How does a small helical protein grip a surface rich in greasy, flexible methionines while also satisfying the threonines and charged side chains among them? That is the problem posed by this site on an SCP-2 sterol transfer family protein from a Gammaproteobacteria bacterium. Every structure and binding outcome here is computed rather than measured.

The target sequence is: MTELFSPEWMNAYKGSWNDQPKLTEPLAEINFSTSIGYGLLDEDKPRGVLVVENGKATFGGAYDNQEMNWDIRASSDLWDQWMKSPPNMTKIGMAYTMRKLQFKQGDFAAMLKDPRMAGPFIKSFETMATV

The starting binder, a 72-residue minibinder, is: SKEVEELEEEFEEVIEELKKEIAGLIGTERYSYTQLIINVMQEAIEFEKKEVPEEEYKEALKNAIDLLKSFL

In silico complex, binder last:
Amino acid sequence: MTELFSPEWMNAYKGSWNDQPKLTEPLAEINFSTSIGYGLLDEDKPRGVLVVENGKATFGGAYDNQEMNWDIRASSDLWDQWMKSPPNMTKIGMAYTMRKLQFKQGDFAAMLKDPRMAGPFIKSFETMATV
Amino acid sequence: SKEVEELEEEFEEVIEELKKEIAGLIGTERYSYTQLIINVMQEAIEFEKKEVPEEEYKEALKNAIDLLKSFL
Repeated sequence: MTELFSPEWMNAYKGSWNDQPKLTEPLAEINFSTSIGYGLLDEDKPRGVLVVENGKATFGGAYDNQEMNWDIRASSDLWDQWMKSPPNMTKIGMAYTMRKLQFKQGDFAAMLKDPRMAGPFIKSFETMATV
Repeated sequence: SKEVEELEEEFEEVIEELKKEIAGLIGTERYSYTQLIINVMQEAIEFEKKEVPEEEYKEALKNAIDLLKSFL
């Protein structure tokens, strides 16, 4: 098993992202382009980075001081839980209010206000569980 | 505690204000999605009131209030 957010895992996640039309199609319609860091709450830096261009992932690998639009952190227990049972919106909301899910960069509230982004956001966690 | 009661009151006030904001939008995606977010925050706060220490509950209330206000 590859370690979560390792460079190898992030590259595999890129593939899984691109194989999920419920991520790529709606995000392509809005020309969604961004860079996303993933990591743990207690670490200074994220562990992995995914770059998305017009809905498709074009890079998945190690964090190496890239600029990021999003920096998403959760406790290791929460990530383990979500890899076994992907979250719905309620579970994400609970994790957020308890600060077990944190956005070191990126405006979670602004993303939630746009259903065109919020749906794919949830699907992205479901997709992580397929890696 | 008095702080908890004030936060709980603020939480309910923000929800009421949001419901007023979207009342004319019944049948739209904005109405449905805002109502979903309200329900999610209510469920989370109910769970946390029962399951976490008071200091964590207060923080959860503050975070939920801030999130809901961003929808106004």

The binder's Glu59, on helix 3, forms a salt bridge with the target's Arg99. Does serine in place of Glu59 disrupt association with the target?

Yes, predicted association is weakened, and the starting design remains the current lead. The variant cannot be placed reliably on the target. Serine is short and uncharged, so losing the charge pair is a plausible cause.

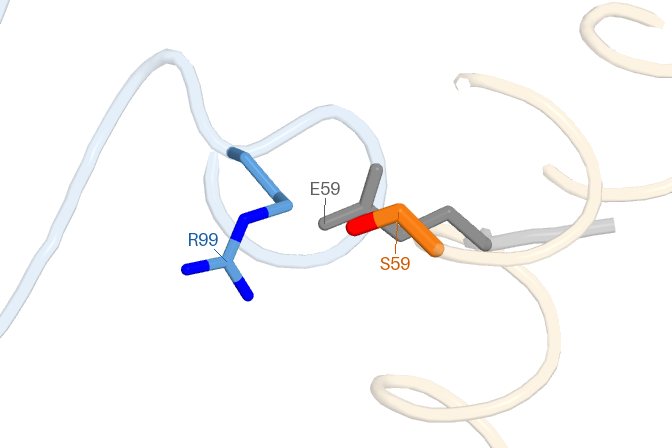
Serine in place of Glu59 near target Arg99, with the old side chain gray, the new one orange and the target residue blue. The close-ups each come from a single predicted structure, whose polar contacts are dashed; a bond that most other predictions lack is treated as absent in the text.

The binder's Ile37, on helix 2, rests against target Met89 and Leu112. Is methionine in place of Ile37 affinity-enhancing, affinity-reducing or affinity-neutral?

It is predicted to be affinity-reducing and is dropped. No dependable bound structure emerges, but a long, flexible chain may fit this spot less well than a compact, branched one.

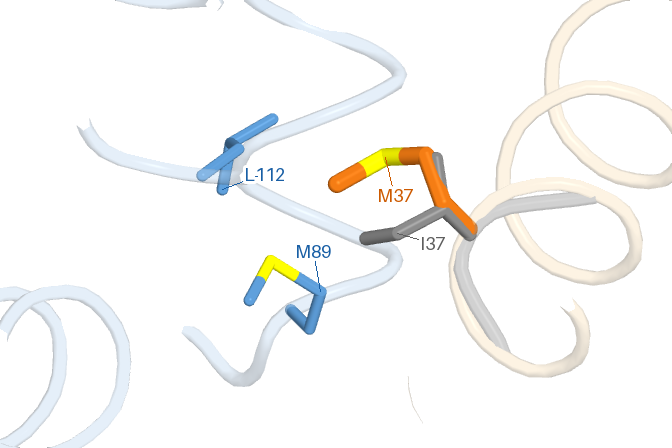
Methionine in place of Ile37, laid onto the earlier pose, with target Met89 and Leu112.

The binder's Leu25 lies in a loop and makes no lasting contact with the target. Would glutamate in place of Leu25 be worth keeping for binding?

Yes, predicted binding improves greatly, and this variant becomes the current lead. Glu25 also stays clear of the target, although binder Leu36 now meets target Met89. The contacts do little to explain so large a gain.

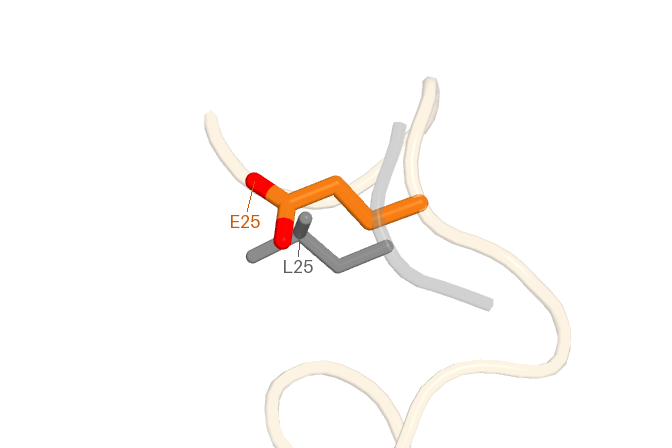
Glutamate in place of Leu25, with no target residue close enough to draw.

On helix 2, the binder's Glu48 hydrogen-bonds to target Thr97 and lies against Met98. Does leucine in place of Glu48 disrupt association?

No, modelled association is strongly promoted, and the edit joins the current lead. Leu48 gives up the hydrogen bond but touches both Met94 and Met98, which probably favor a hydrocarbon neighbor over a partly buried charge. Other contacts rearrange: binder Tyr33, for example, leaves target Pro115 and the Leu112 backbone for Lys113.

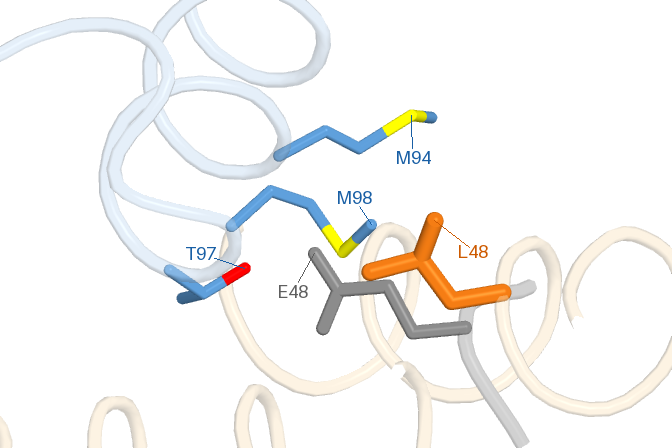
Leucine in place of Glu48, with target Met94, Thr97 and Met98.

The binder's Tyr33, on helix 2, now leans on target Lys113. How should isoleucine in place of Tyr33 be categorised for affinity?

It is strongly affinity-reducing in the prediction, so tyrosine stays. Ile33 touches Lys113 and Pro115, which means lost contact is no explanation. A flat ring may suit this surface better than a side chain that branches close to the backbone.

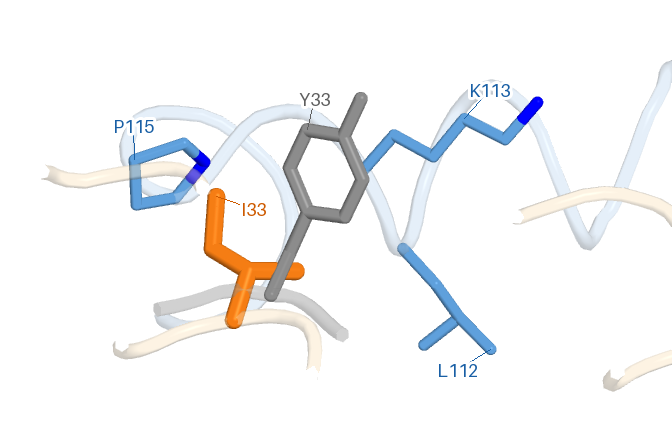
Isoleucine in place of Tyr33, with target Leu112, Lys113 and Pro115.

Binder Tyr33 shares target Lys113 with Ser70 and Phe71 on helix 3. Ser70 makes a backbone hydrogen bond to it, while Phe71 also touches Ala109 and Leu112. Would tryptophan in place of Tyr33, glutamine in place of Ser70 and tryptophan in place of Phe71 be worth keeping together?

No, predicted binding declines. Trp33 reaches target Met89, Pro115 and Ala118 and hydrogen-bonds to the Leu112 backbone, Gln70 meets Ala109, and Trp71 engages Leu112 and Lys113. However, binder Met41 loses target Gly93 and Thr97. The added bulk may alter how the helices sit, though no single edit can be blamed.

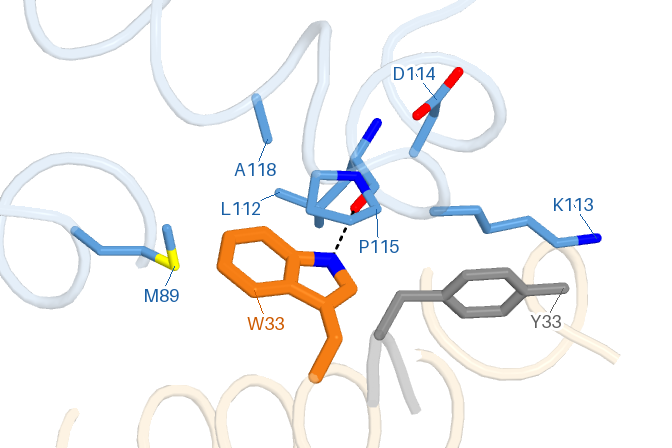
Tryptophan in place of Tyr33, with target residues including Met89, Leu112, Pro115 and Ala118.

The binder's Ala60, on helix 3, sits against target Thr97. Does histidine in place of Ala60 disrupt association?

Yes, predicted association is severely disrupted, and alanine stays. His60 hydrogen-bonds to the Thr97 backbone and touches Met98, while binder Glu56 loses its contact with Met98. The ring probably crowds a close approach that suits a methyl group, at a cost the new bond cannot repay.

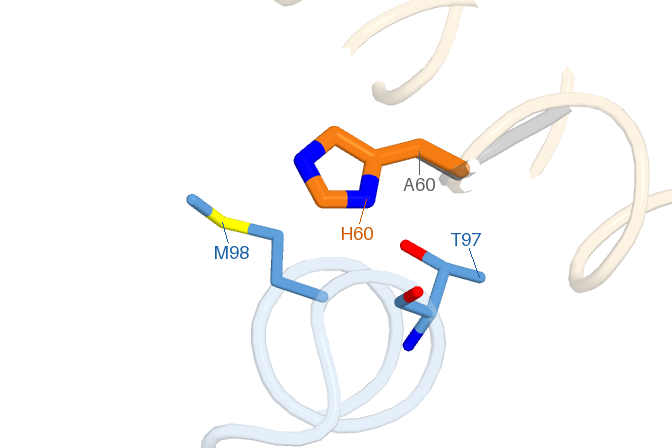
Histidine in place of Ala60, with target Thr97 and Met98.

The binder's Leu18, on helix 1, has no consistent target partner. On helix 2, Tyr33 touches target Lys113 and Phe47 touches Met94. Which affinity category fits isoleucine in place of Leu18, histidine in place of Tyr33 and isoleucine in place of Phe47, taken together?

The set is predicted to be affinity-enhancing, and all three edits enter the current lead. His33 keeps Lys113, adds Pro115 and hydrogen-bonds to the target's Leu112 backbone. Ile47 retains Met94, and Ile18 remains off the interface. A compact ring able to donate a hydrogen bond is an appealing explanation, but its contribution cannot be separated from the others.

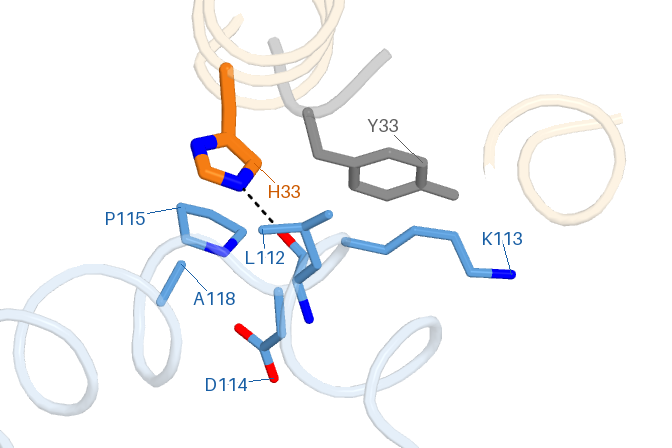
Histidine in place of Tyr33, with target residues including Leu112, Lys113 and Pro115.

The binder's Gln42 lies on helix 2 without a persistent target contact. Would lysine in place of Gln42 be worth keeping?

Not especially; predicted binding barely changes, and the current lead stands. Lys42 finds no partner either, so one polar side chain probably just replaces another in solvent.

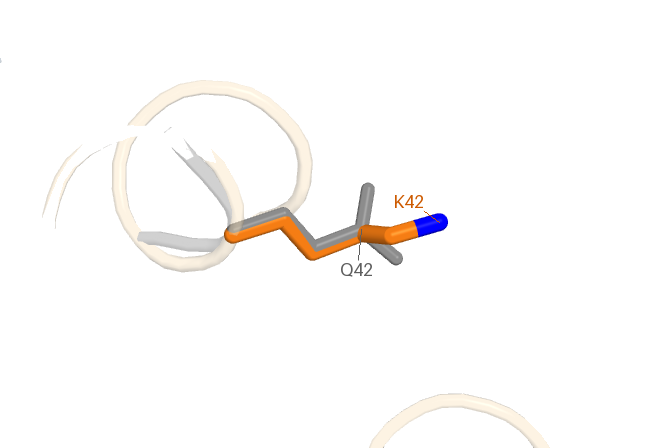
Lysine in place of Gln42, with no target residue near enough to show.

Binder Glu43, on helix 2, hydrogen-bonds to target Thr90. On helix 3, Ala60 rests on target Thr97 and Ala64 grazes it. Do asparagine in place of Glu43, serine in place of Ala60 and tyrosine in place of Ala64 together disrupt association?

Yes, modelled association suffers greatly, and none is kept. The binder shifts, leaving Asn43 only brushing Met89 and Thr90, and Ser60 and Tyr64 without stable partners. Binder Ile47 also loses Met94, and Leu48 loses Met98. A shorter reach at position 43 or bulk at 64 could be responsible, but the effects are entangled.

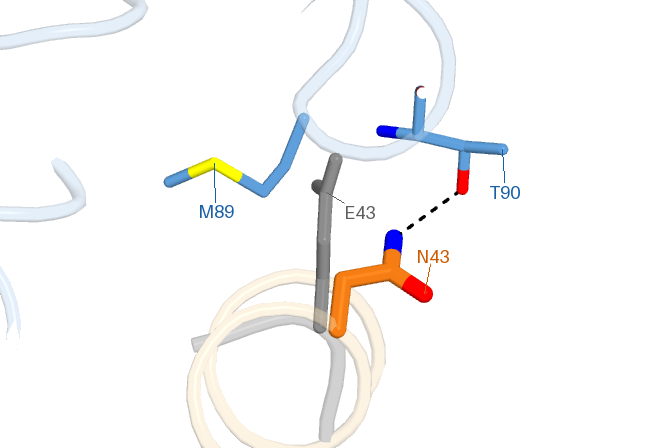
Asparagine in place of Glu43 near target Met89 and Thr90, with the old binder laid onto the new pose.

The binder's Leu67, on helix 3, nestles among target Tyr96, Phe108, Ala109 and Leu112. Does tryptophan in place of Leu67 count as enhancing, reducing or neutral for affinity?

It reduces computed affinity, so leucine stays. Trp67 keeps the same neighbors, but binder Ile37 loses Leu112 while Met41 gains Thr97. The larger ring may fit this hydrophobic patch only by disturbing the packing nearby.

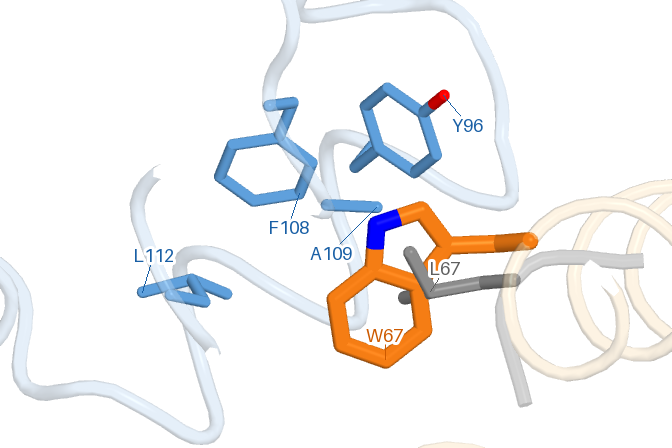
Tryptophan in place of Leu67, with target Tyr96, Phe108, Ala109 and Leu112.

In the current lead, Ile37 touches target Met89 and Leu112. Would leucine in place of Ile37 be worth adopting?

Not especially; expected binding is about the same, and isoleucine stays. Leu37 holds only Leu112, while binder Val40 gains target Thr90. Either branched isomer seems to serve, unlike methionine, although that was tried in an earlier design.

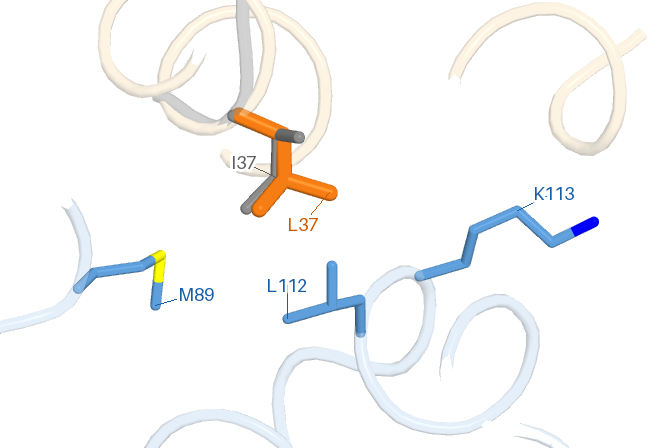
Leucine in place of Ile37, with target Met89, Leu112 and Lys113.

Binder Leu67 still occupies the patch formed by target Tyr96, Phe108, Ala109 and Leu112. Does lysine in place of Leu67 disrupt association?

Yes, predicted association falls sharply, and the edit is discarded. Lys67 forms a salt bridge with target Asp107 but abandons Phe108 and Leu112, and binder His33 moves its hydrogen bond from the backbone of Leu112 to that of Ala109. A charge pair apparently cannot replace well-fitted nonpolar packing here.

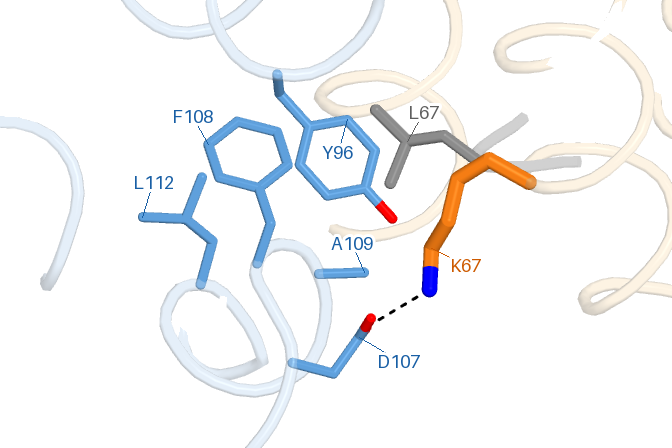
Lysine in place of Leu67, with target Tyr96, Asp107, Phe108, Ala109 and Leu112.

The binder's Ala44 and Ile47, on helix 2, both touch target Met94, while Leu67 covers the patch around Phe108. How would you categorise tyrosine in place of Ala44, leucine in place of Ile47 and proline in place of Leu67 as a set?

It is predicted to be strongly affinity-reducing, and the current lead stands. No trustworthy binding arrangement is found. Proline lacks the backbone hydrogen-bond donor that a helix needs, and tyrosine may crowd Met94, but neither suspicion is tested alone.

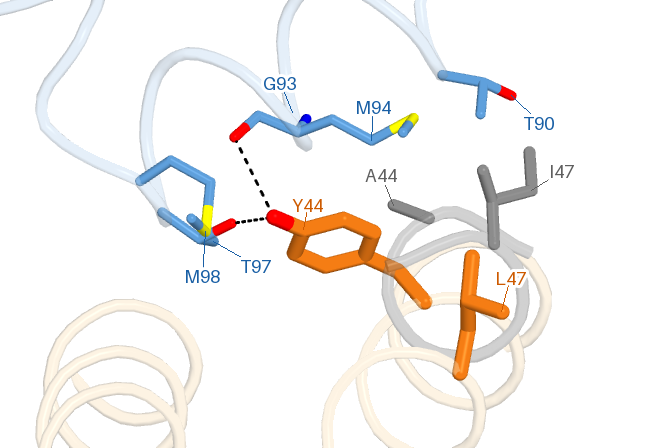
Tyrosine in place of Ala44 and leucine in place of Ile47, with target residues including Gly93, Met94 and Met98.

Binder Ile47 meets target Met94, Ala64 skims Thr97, and Phe71 lies on Lys113. Would tyrosine in place of Ile47, leucine in place of Ala64 and leucine in place of Phe71 be worth keeping?

No, predicted binding declines steeply. Each new side chain keeps its predecessor's partner, and Leu71 adds a backbone hydrogen bond to Lys113. Yet binder Ser70 loses its own bond to Lys113, and Ile37 leaves Met89. Extra bulk at position 64 may strain the fit, though the cause remains unresolved.

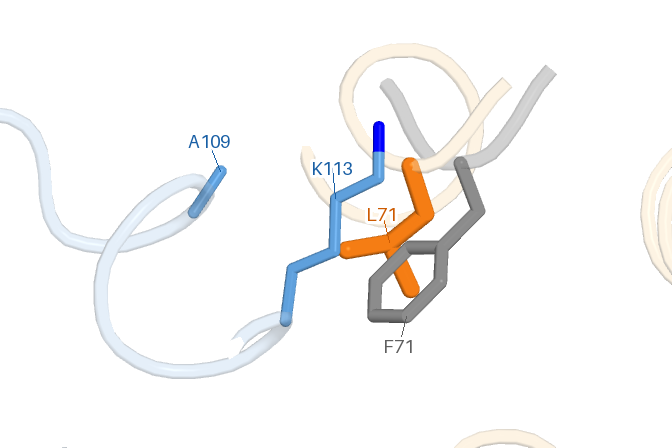
Leucine in place of Phe71, with target Ala109 and Lys113.

The binder's Glu56, on helix 3, lies against target Met98. Does aspartate in place of Glu56 disrupt association?

No, modelled association is essentially unaffected, and glutamate is retained. Asp56 preserves both the charge and the Met98 contact, suggesting that this small difference in length matters little.

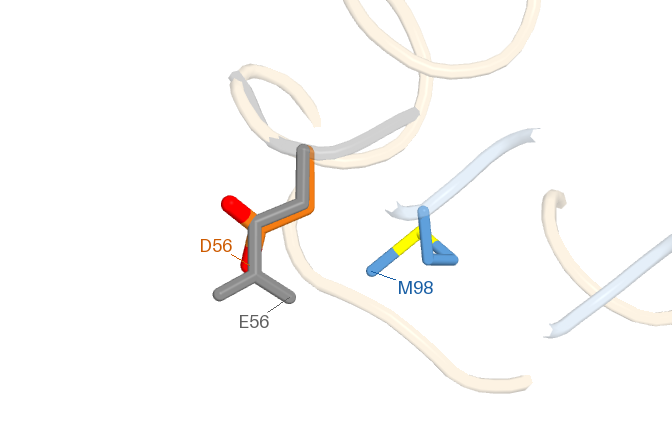
Aspartate in place of Glu56, with target Met98.

Along binder helix 2, Glu29 touches target Pro115, Ala44 touches Met94, and Leu48 spans Met94 and Met98. Which affinity category fits tryptophan in place of Glu29, leucine in place of Ala44 and glutamine in place of Leu48?

The combination is predicted to be affinity-reducing and is set aside. Trp29 keeps Pro115, Leu44 adds target Gly93, and Gln48 keeps both methionines while hydrogen-bonding to Thr97. Returning a polar group to position 48 may be costly, consistent with the earlier gain from leucine, but the other edits could also contribute.

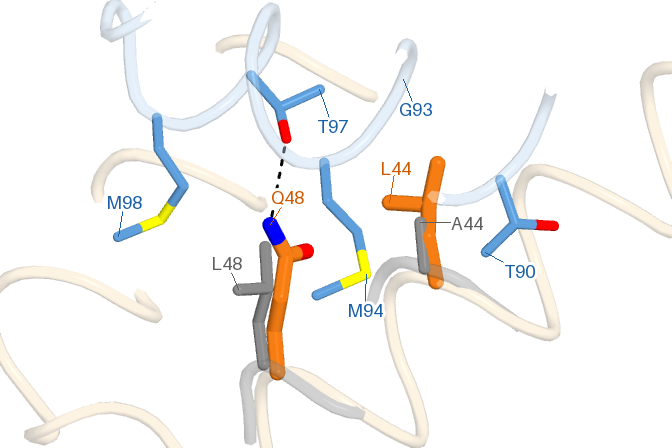
Glutamine in place of Leu48 and leucine in place of Ala44, with target residues including Gly93, Met94, Thr97 and Met98.

The best design overall therefore carries isoleucine in place of Leu18, glutamate in place of Leu25, histidine in place of Tyr33, isoleucine in place of Phe47 and leucine in place of Glu48. It is predicted to bind far better than the start, and its interface is modelled with confidence.

Its sequence is: SKEVEELEEEFEEVIEEIKKEIAGEIGTERYSHTQLIINVMQEAIEILKKEVPEEEYKEALKNAIDLLKSFL

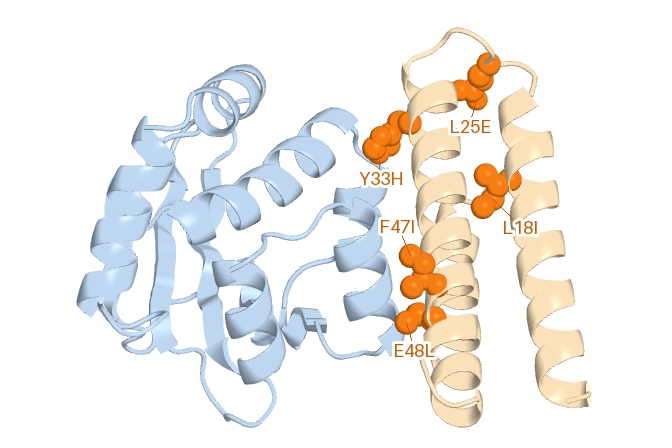
The whole final complex, with the target pale blue, the binder pale orange and side chains that differ from the start as orange spheres.

What, then, does this target want from a binder? The predictions favor medium-sized nonpolar side chains presented by helices 2 and 3. The clearest cases are leucine at binder position 48, against target Met94 and Met98, and leucine at 67, against Tyr96, Phe108, Ala109 and Leu112. Isoleucine or leucine serves at 37 beside Leu112, and alanine suits the close approach of position 60 to Thr97.

Around this core, the favored design hydrogen-bonds through His33 to the target's Leu112 backbone, Glu43 to Thr90, Asn63 to the Thr97 backbone and Ser70 to Lys113. Histidine at 33 and isoleucine at 18 and 47 are supported only as a group. Glutamate is favored over serine at 59, although its initial salt bridge is absent from the final model, and over leucine at 25, for reasons the contacts leave unclear.

The predictions argue against methionine at 37, isoleucine at 33, histidine at 60, and lysine or tryptophan at 67. Larger residues at 44 or 64 and proline at 67 are also suspect, though they appear only alongside other edits. Above all, the predictions discourage gaining a hydrogen bond or salt bridge at the expense of a close nonpolar fit.